Biochemist: The target is an Asp23/Gls24 family envelope stress response protein from a Clostridiales bacterium, possibly just one domain: MKLITKRGAIYITDEVIASICGYAALSCFGVKGMARKSLKDGIICLPKGHFPKGVKIRVENNRIDIELHVVIEHGVNMRTVGQSIMSEVRYTVESVTGVKVNRVDVYIDAVTVSHVN

The starting design is a 67-residue minibinder: MLFISIHIPPLDGLVDDNGDTYFYIYIYTVDENGDEERELEGEVVTIPELLRFLRRLLESDEAVAAQ

A model of the two together, with the target as the first chain:
């Protein structure tokens, strides 16, 4: 992603934006991790160092589209958690880039039990 | 003109014990030919430091377009 400024430009890789999105999502109550969809193996829960791989970023018409794949804790309200993630991710990305977020799509790919494996 | 590059450095063996990601912030100028003239600063930061840096930067030099 390239941000054109009055003084020059800021170059931010998609991996950095994805990391910011993952950080924002994981700050939300009930979010335990990130996941990705594999055509071969279905849903894969990501290790912590790979959380940005659960995020897809697209920049189109001076707007940002964000797709997140999350793992949430068992027993939380999925609709409430999803709305919280959308709000927090939108706020965080807009506040650090100054670019409007067009949409945030949240996929709850897995549910985990925090006290039992 | 002032340019800032932000990327994840190649850290295959450098992800810390907590699995935390670090970011490289590189600030430089270019001459009138578009060639890099001068490195002003290069720094490795954590994600909270990166967010703080970007928010302060946006306050002082608002972005006018994304590509």
């Amino acid at each position: 992603m390239k941000l054109i400024t009055k003084r020059g430009a800021i170059y931010i890789t998609d991996e950095v934006i994805a990391s910011i999105c993952g950080y924002a999502a994981l700050s939300c109550f009930g979010v335990k991790g990130m996941a990705r969809k594999s055509l071969k193996d279905g849903i894969i829960c990501l290790p912590k160092g790979h959380f940005p791989k659960g995020v897809k970023i697209r920049v189109e018409n001076n707007r940002i589209d964000i797709e997140l794949h999350v793992v949430i804790e068992h027993g939380v309200n999925m609709r409430t958690v999803g709305q919280s993630i959308m709000s927090e991710v939108r706020y965080t990305v807009e506040s650090v880039t100054g670019v409007k977020v067009n949409r945030v799509d949240v996929y709850i790919d897995a549910v985990t039990v925090s006290h039992v494996n | 003109m002032l340019f800032i590059s932000i990327h994840i450095p190649p850290l295959d063996g450098l992800v810390d014990d907590n699995g935390d990601t670090y970011f490289y912030i590189y600030i430089y100028t270019v001459d009138e030919n578009g060639d890099e003239e001068r490195e002003l600063e290069g720094e490795v930061v954590t994600i909270p430091e990166l967010l703080r840096f970007l928010r302060r930067l946006l306050e002082s030099d608002e972005a006018v377009a994304a590509q």

How does it sit?

Structural biologist: All structures and binding effects here are computed, not measured. The binder's first strand pairs with target residues Arg7 to Thr13, and its last strand with target Lys2 and Ile4. Its helix lies against target Ile20, Tyr23 and Val96.

Biochemist: Each trial mutates the best design so far, the parent sequence. What do tyrosine in place of Phe3 and isoleucine in place of Ser60 do?

Structural biologist: They leave predicted binding about unchanged, so the parent stays. Either aromatic ring rests on target Ala9 and Tyr11, and residue 60 only grazes target Arg7.

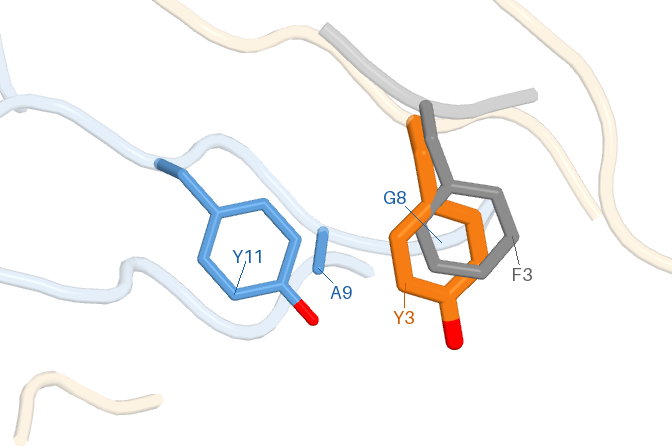
Tyrosine in place of Phe3 near target Ala9 and Tyr11, with the old side chain gray, the new orange and target residues blue. Dashes in these pictures mark polar contacts in a single prediction; the text follows the consensus of the predictions, so the two can differ.

Biochemist: Are glutamine in place of Arg55 and glycine in place of Ala63 an improvement or a regression?

Structural biologist: Neither; they are predicted to perform on par. Gln55 keeps the helix's contact with target Val96 but loses a hydrogen bond to target Ser95, which seems dispensable. Loop residue 63 makes little contact either way.

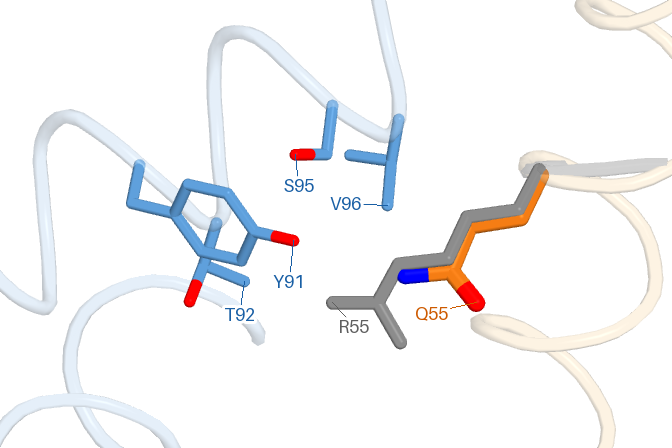
Glutamine in place of Arg55, near target Ser95 and Val96.

Biochemist: Would methionine in place of Ile47 and valine in place of Ala66 hurt the binder's grip?

Structural biologist: No, they are predicted to improve it, and both enter the parent sequence. On the helix, Met47 adds target Ser19 to Ile20 and Tyr23. On the last strand, Val66 keeps target Asn62 and Val99 and reaches Met1, Leu3 and Val59. Both plausibly bury more surface, though their shares cannot be separated.

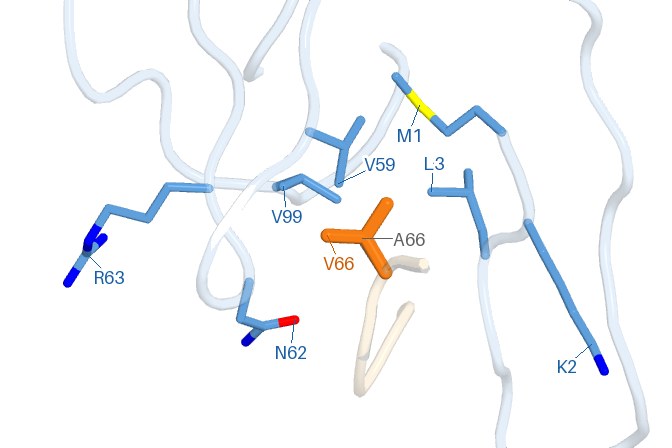
Valine in place of Ala66, near target Met1, Leu3, Val59 and Val99.

Biochemist: Explain what glutamate in place of Arg55 and asparagine in place of Asp61 do.

Structural biologist: Predicted binding barely moves. Glu55 eases off target Val96, and loop residue Asn61 gives up hydrogen bonds to target Thr5 and Lys6. Apparently neither original charge is essential.

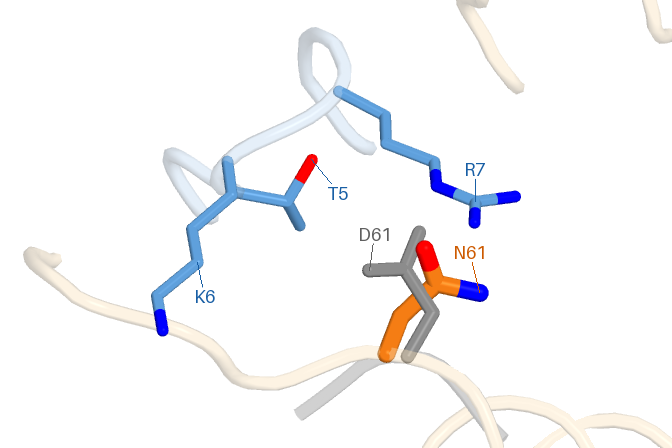
Asparagine in place of Asp61, near target Thr5, Lys6 and Arg7.

Biochemist: Are glutamate in place of Leu51 and alanine in place of Gln67 better or worse?

Structural biologist: Far worse, the predictions say. Leu51 nestled against target Ile20 and Tyr23, which glutamate only skims; a charge probably suits that oily surface poorly. Ala67 also loses the terminal contacts with target Lys2 and Ile4, so either mutation may contribute.

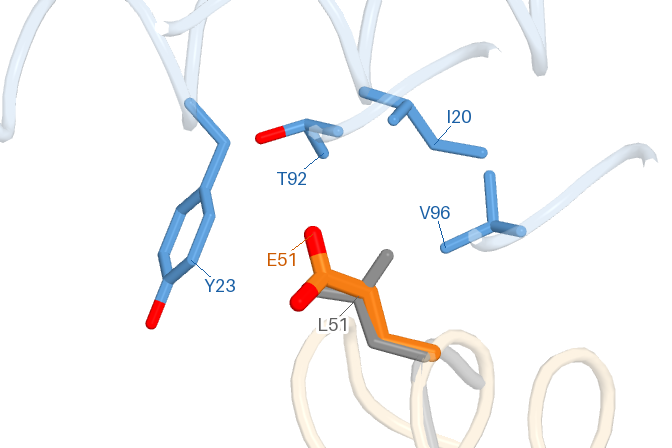
Glutamate in place of Leu51, near target Ile20 and Tyr23.

Biochemist: Would proline in place of Thr21 and leucine in place of Ala63 weaken the grip?

Structural biologist: No, it is expected to strengthen, and both mutations are carried forward. These loop positions scarcely met the target before. Now Pro21 rests on target Ser19, and Leu63 on target Leu3, Gly98 and Val99. Binder Glu62 also engages target Lys6. Together they probably tighten the fit.

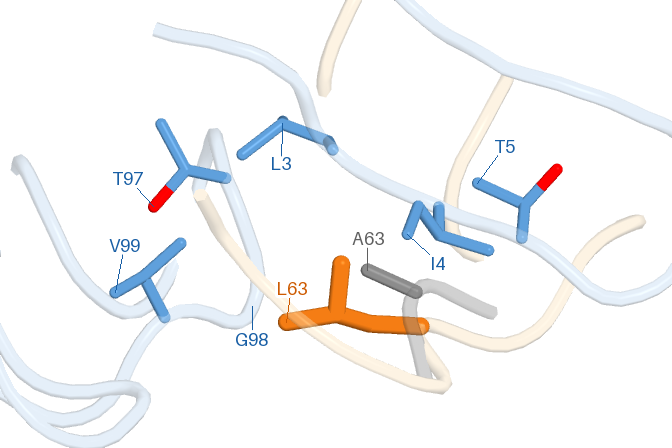
Leucine in place of Ala63, near target Leu3, Gly98 and Val99.

Biochemist: What do glutamate in place of Asp61 and threonine in place of Val64 do?

Structural biologist: They leave modelled binding much the same. Glu61 trades hydrogen bonds around target Thr5 to Arg7 for a salt bridge with Arg7. On the last strand, Thr64 loses valine's packing but keeps the backbone pairing with target Ile4 and adds a hydrogen bond there.

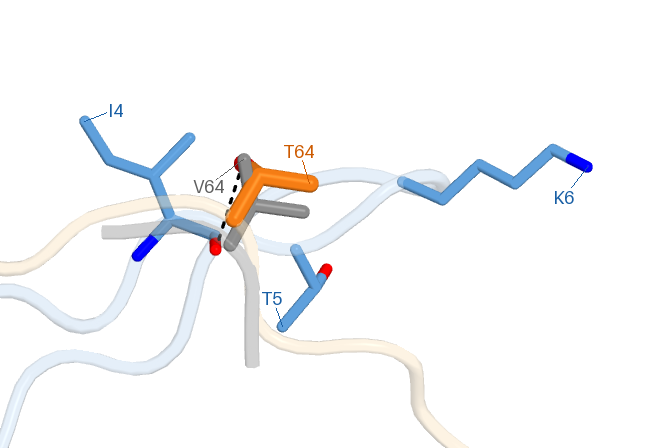
Threonine in place of Val64, near target Ile4, Thr5 and Lys6.

Biochemist: Are tyrosine in place of Ile8 and tryptophan in place of Arg55 a gain or a loss?

Structural biologist: A predicted loss. In its loop, Tyr8 keeps target Glu15 and adds Pro52 and a hydrogen bond to Ser19. But Trp55 leaves target Val96, and binder Leu50 leaves target Ile20. One or both bulky rings may unsettle the helix.

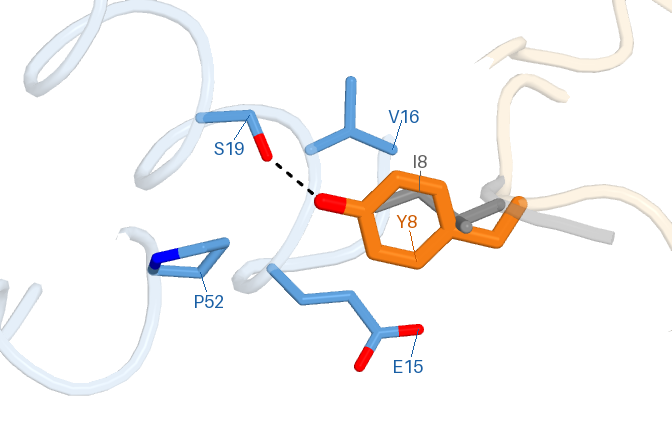
Tyrosine in place of Ile8, near target Glu15, Ser19 and Pro52.

Biochemist: Would valine in place of Pro10 and glutamate in place of Asp61 hurt?

Structural biologist: Yes, binding is predicted to weaken. Glu61 again forms a salt bridge with target Arg7. Val10 meets target Glu15 and Val16, where proline had no steady contact, but the first strand's pairing shifts and binder Leu2 loses its backbone bonds. Since Glu61 was tolerated earlier, I suspect the loop needs proline's rigidity.

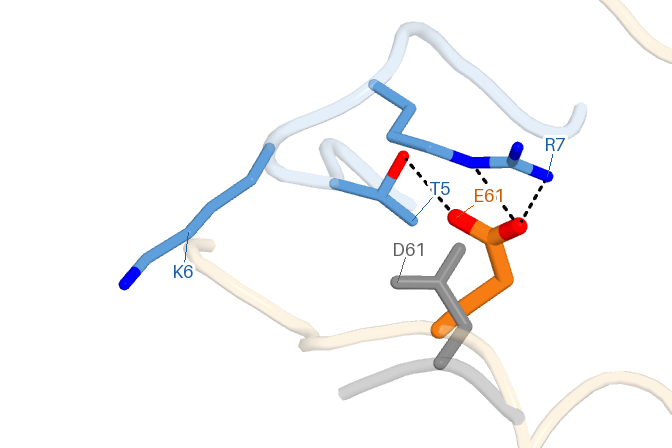
Glutamate in place of Asp61, near target Thr5 and Arg7.

Biochemist: Explain the effect of valine in place of His7 and leucine in place of Ala65.

Structural biologist: They impair predicted binding. Val7, on the first strand, firms up a faint contact with target Thr13. Leu65, however, meets target Gly98 and loses alanine's backbone pairing with target Ile4. Its bulk may dislodge the last strand.

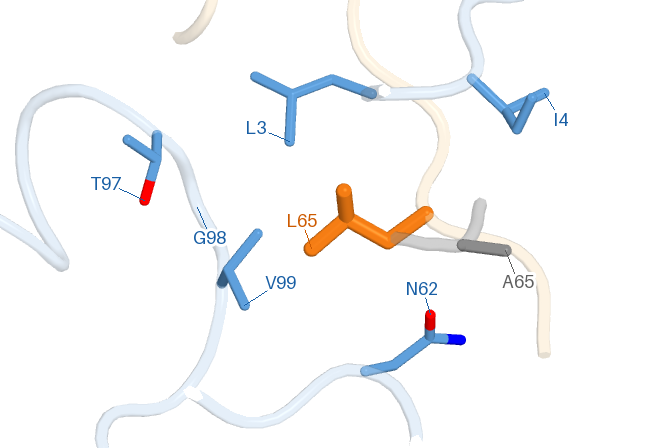
Leucine in place of Ala65, near target Ile4 and Gly98.

Biochemist: Are isoleucine in place of Leu63 and threonine in place of Val66 an improvement or a regression?

Structural biologist: A regression, as modelled. Ile63 keeps target Leu3 but trades Gly98 and Val99 for Ile10. Thr66 hydrogen-bonds to target Asn62 but loses Met1 and Val59. This nonpolar patch seems sensitive to shape, polarity or both.

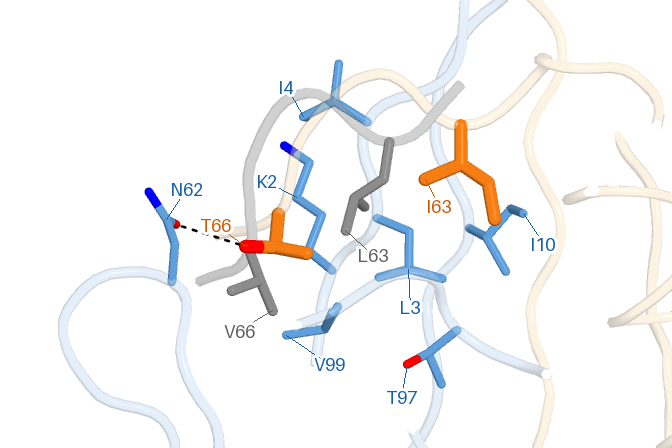
Isoleucine in place of Leu63 and threonine in place of Val66, near target Leu3, Ile10, Asn62 and Val99.

Biochemist: Would valine in place of Ile27 and threonine in place of Val64 loosen the grip?

Structural biologist: No, it is expected to hold steady. Residue 27, on the second strand, has no lasting target contact either way. Thr64 again preserves the pairing with target Ile4, which may matter more than valine's packing.

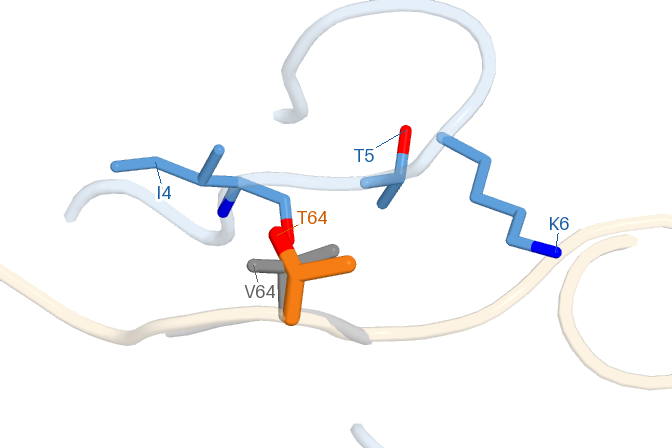
Threonine in place of Val64, beside target Ile4, Thr5 and Lys6.

Biochemist: What do histidine in place of Asp17 and lysine in place of Leu54 do?

Structural biologist: They sharply impair predicted binding. Loop residue 17 loses only a glancing contact with target Lys48. Lys54 abandons target Val96, and the helix's Arg55 and Leu58 lose contacts too. Charge on this hydrophobic face is the likelier cause.

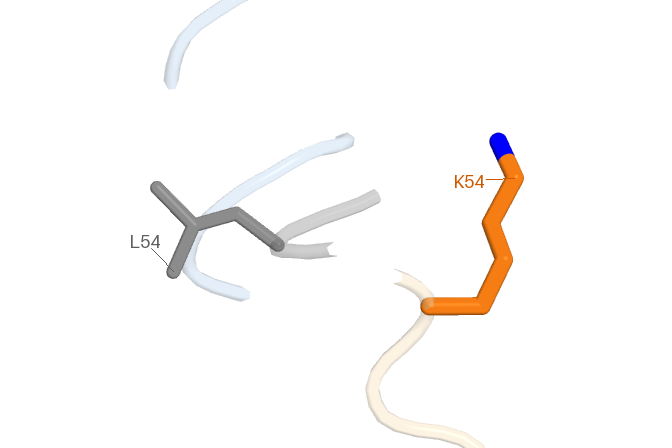
Lysine in place of Leu54, with the old binder laid onto the new pose and no target residue near enough to draw.

Biochemist: Are lysine in place of Leu54 and glycine in place of Glu62's neighbor-facing side chain better or worse?

Structural biologist: I'll keep to the order of the trials and take the pair at positions 5 and 47 first: valine in place of Ser5 and glutamine in place of Met47 are predicted to be worse. Val5 firms up a faint contact with target Tyr11, but the first strand's pairing shifts. The more polar Gln47 keeps target Ile20 and Tyr23 but loses Ser19. Either could be responsible.

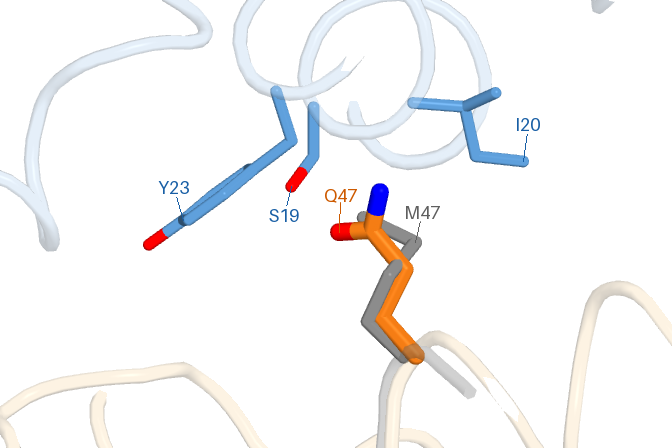
Glutamine in place of Met47, near target Ser19, Ile20 and Tyr23.

Biochemist: Then would lysine in place of Leu54, with glycine in place of Glu62, hurt?

Structural biologist: Yes, predicted binding falls steeply. Lys54 does touch target Ser95 and Val96, but binder Leu51 and Leu58 lose contacts. Gly62 forfeits the salt bridge and backbone pairing with target Lys6. Two large losses sharing Lys54 implicate it, though it never appears alone.

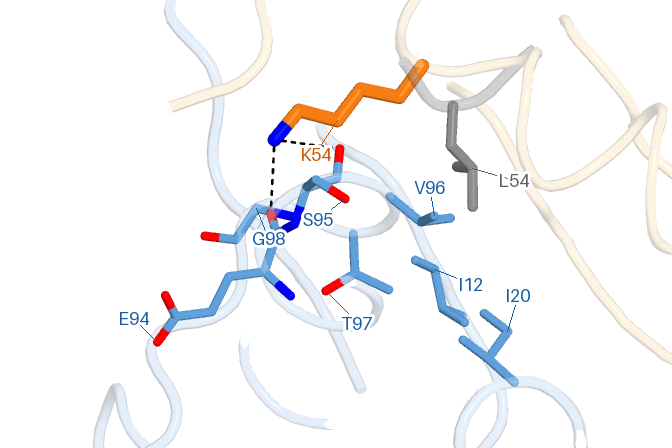
Lysine in place of Leu54, near target Ser95 and Val96.

Biochemist: Explain what valine in place of Ile6 and leucine in place of Val15 do.

Structural biologist: They leave predicted binding about level, so the parent stays. Val6 keeps the strand pairing and the packing on target Ile12 and Val16. Loop residue Leu15 settles on target Lys48 and Gly49 without evident benefit.

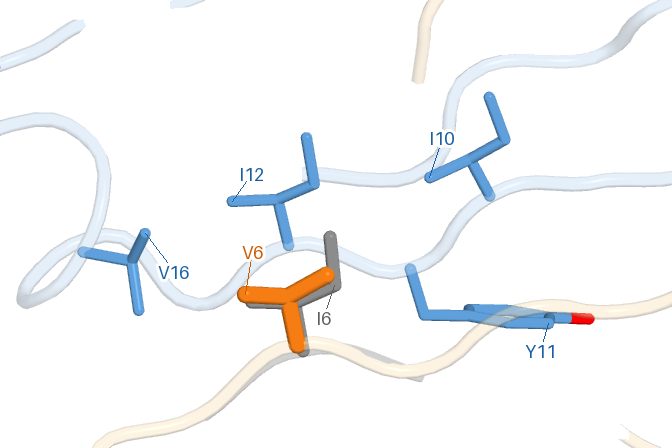
Valine in place of Ile6, near target Ile12 and Val16.

Biochemist: Which design is best overall?

Structural biologist: The one carrying Pro21, Met47, Leu63 and Val66. It is predicted to bind far better than the start, with a confidently modelled interface: MLFISIHIPPLDGLVDDNGDPYFYIYIYTVDENGDEERELEGEVVTMPELLRFLRRLLESDELVAVQ

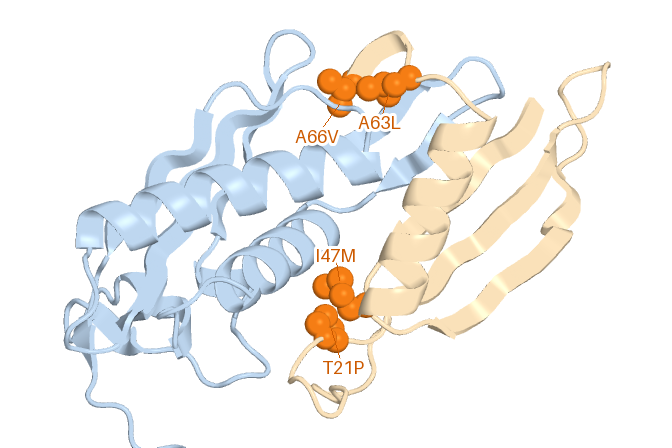
The final complex, with the target pale blue, the binder pale orange and side chains that differ from the start as orange spheres.

Biochemist: What does this target want from a binder?

Structural biologist: The predictions favor two paired strands with hydrophobic packing alongside. Keep the backbone bonds of binder Leu2, Ile4, Ile6 and residues 64, 65 and 67, with a branched nonpolar residue at 6 and a small one at 65. Present Met47 and leucines at 51, 54 and 58 to the surface around target Ile20, Tyr23 and Val96. Cover target Leu3 and Val99 with Leu63 and Val66, and retain Pro10, Pro21 and Glu62.

Positions 55 and 61 accept several polar side chains, and 64 accepts threonine. Although the mutations came in pairs, the predictions argue most strongly against charge at 51 or 54, and more tentatively against large rings at 8 or 55, polar residues at 47 or 66, and anything that shifts the strand pairing.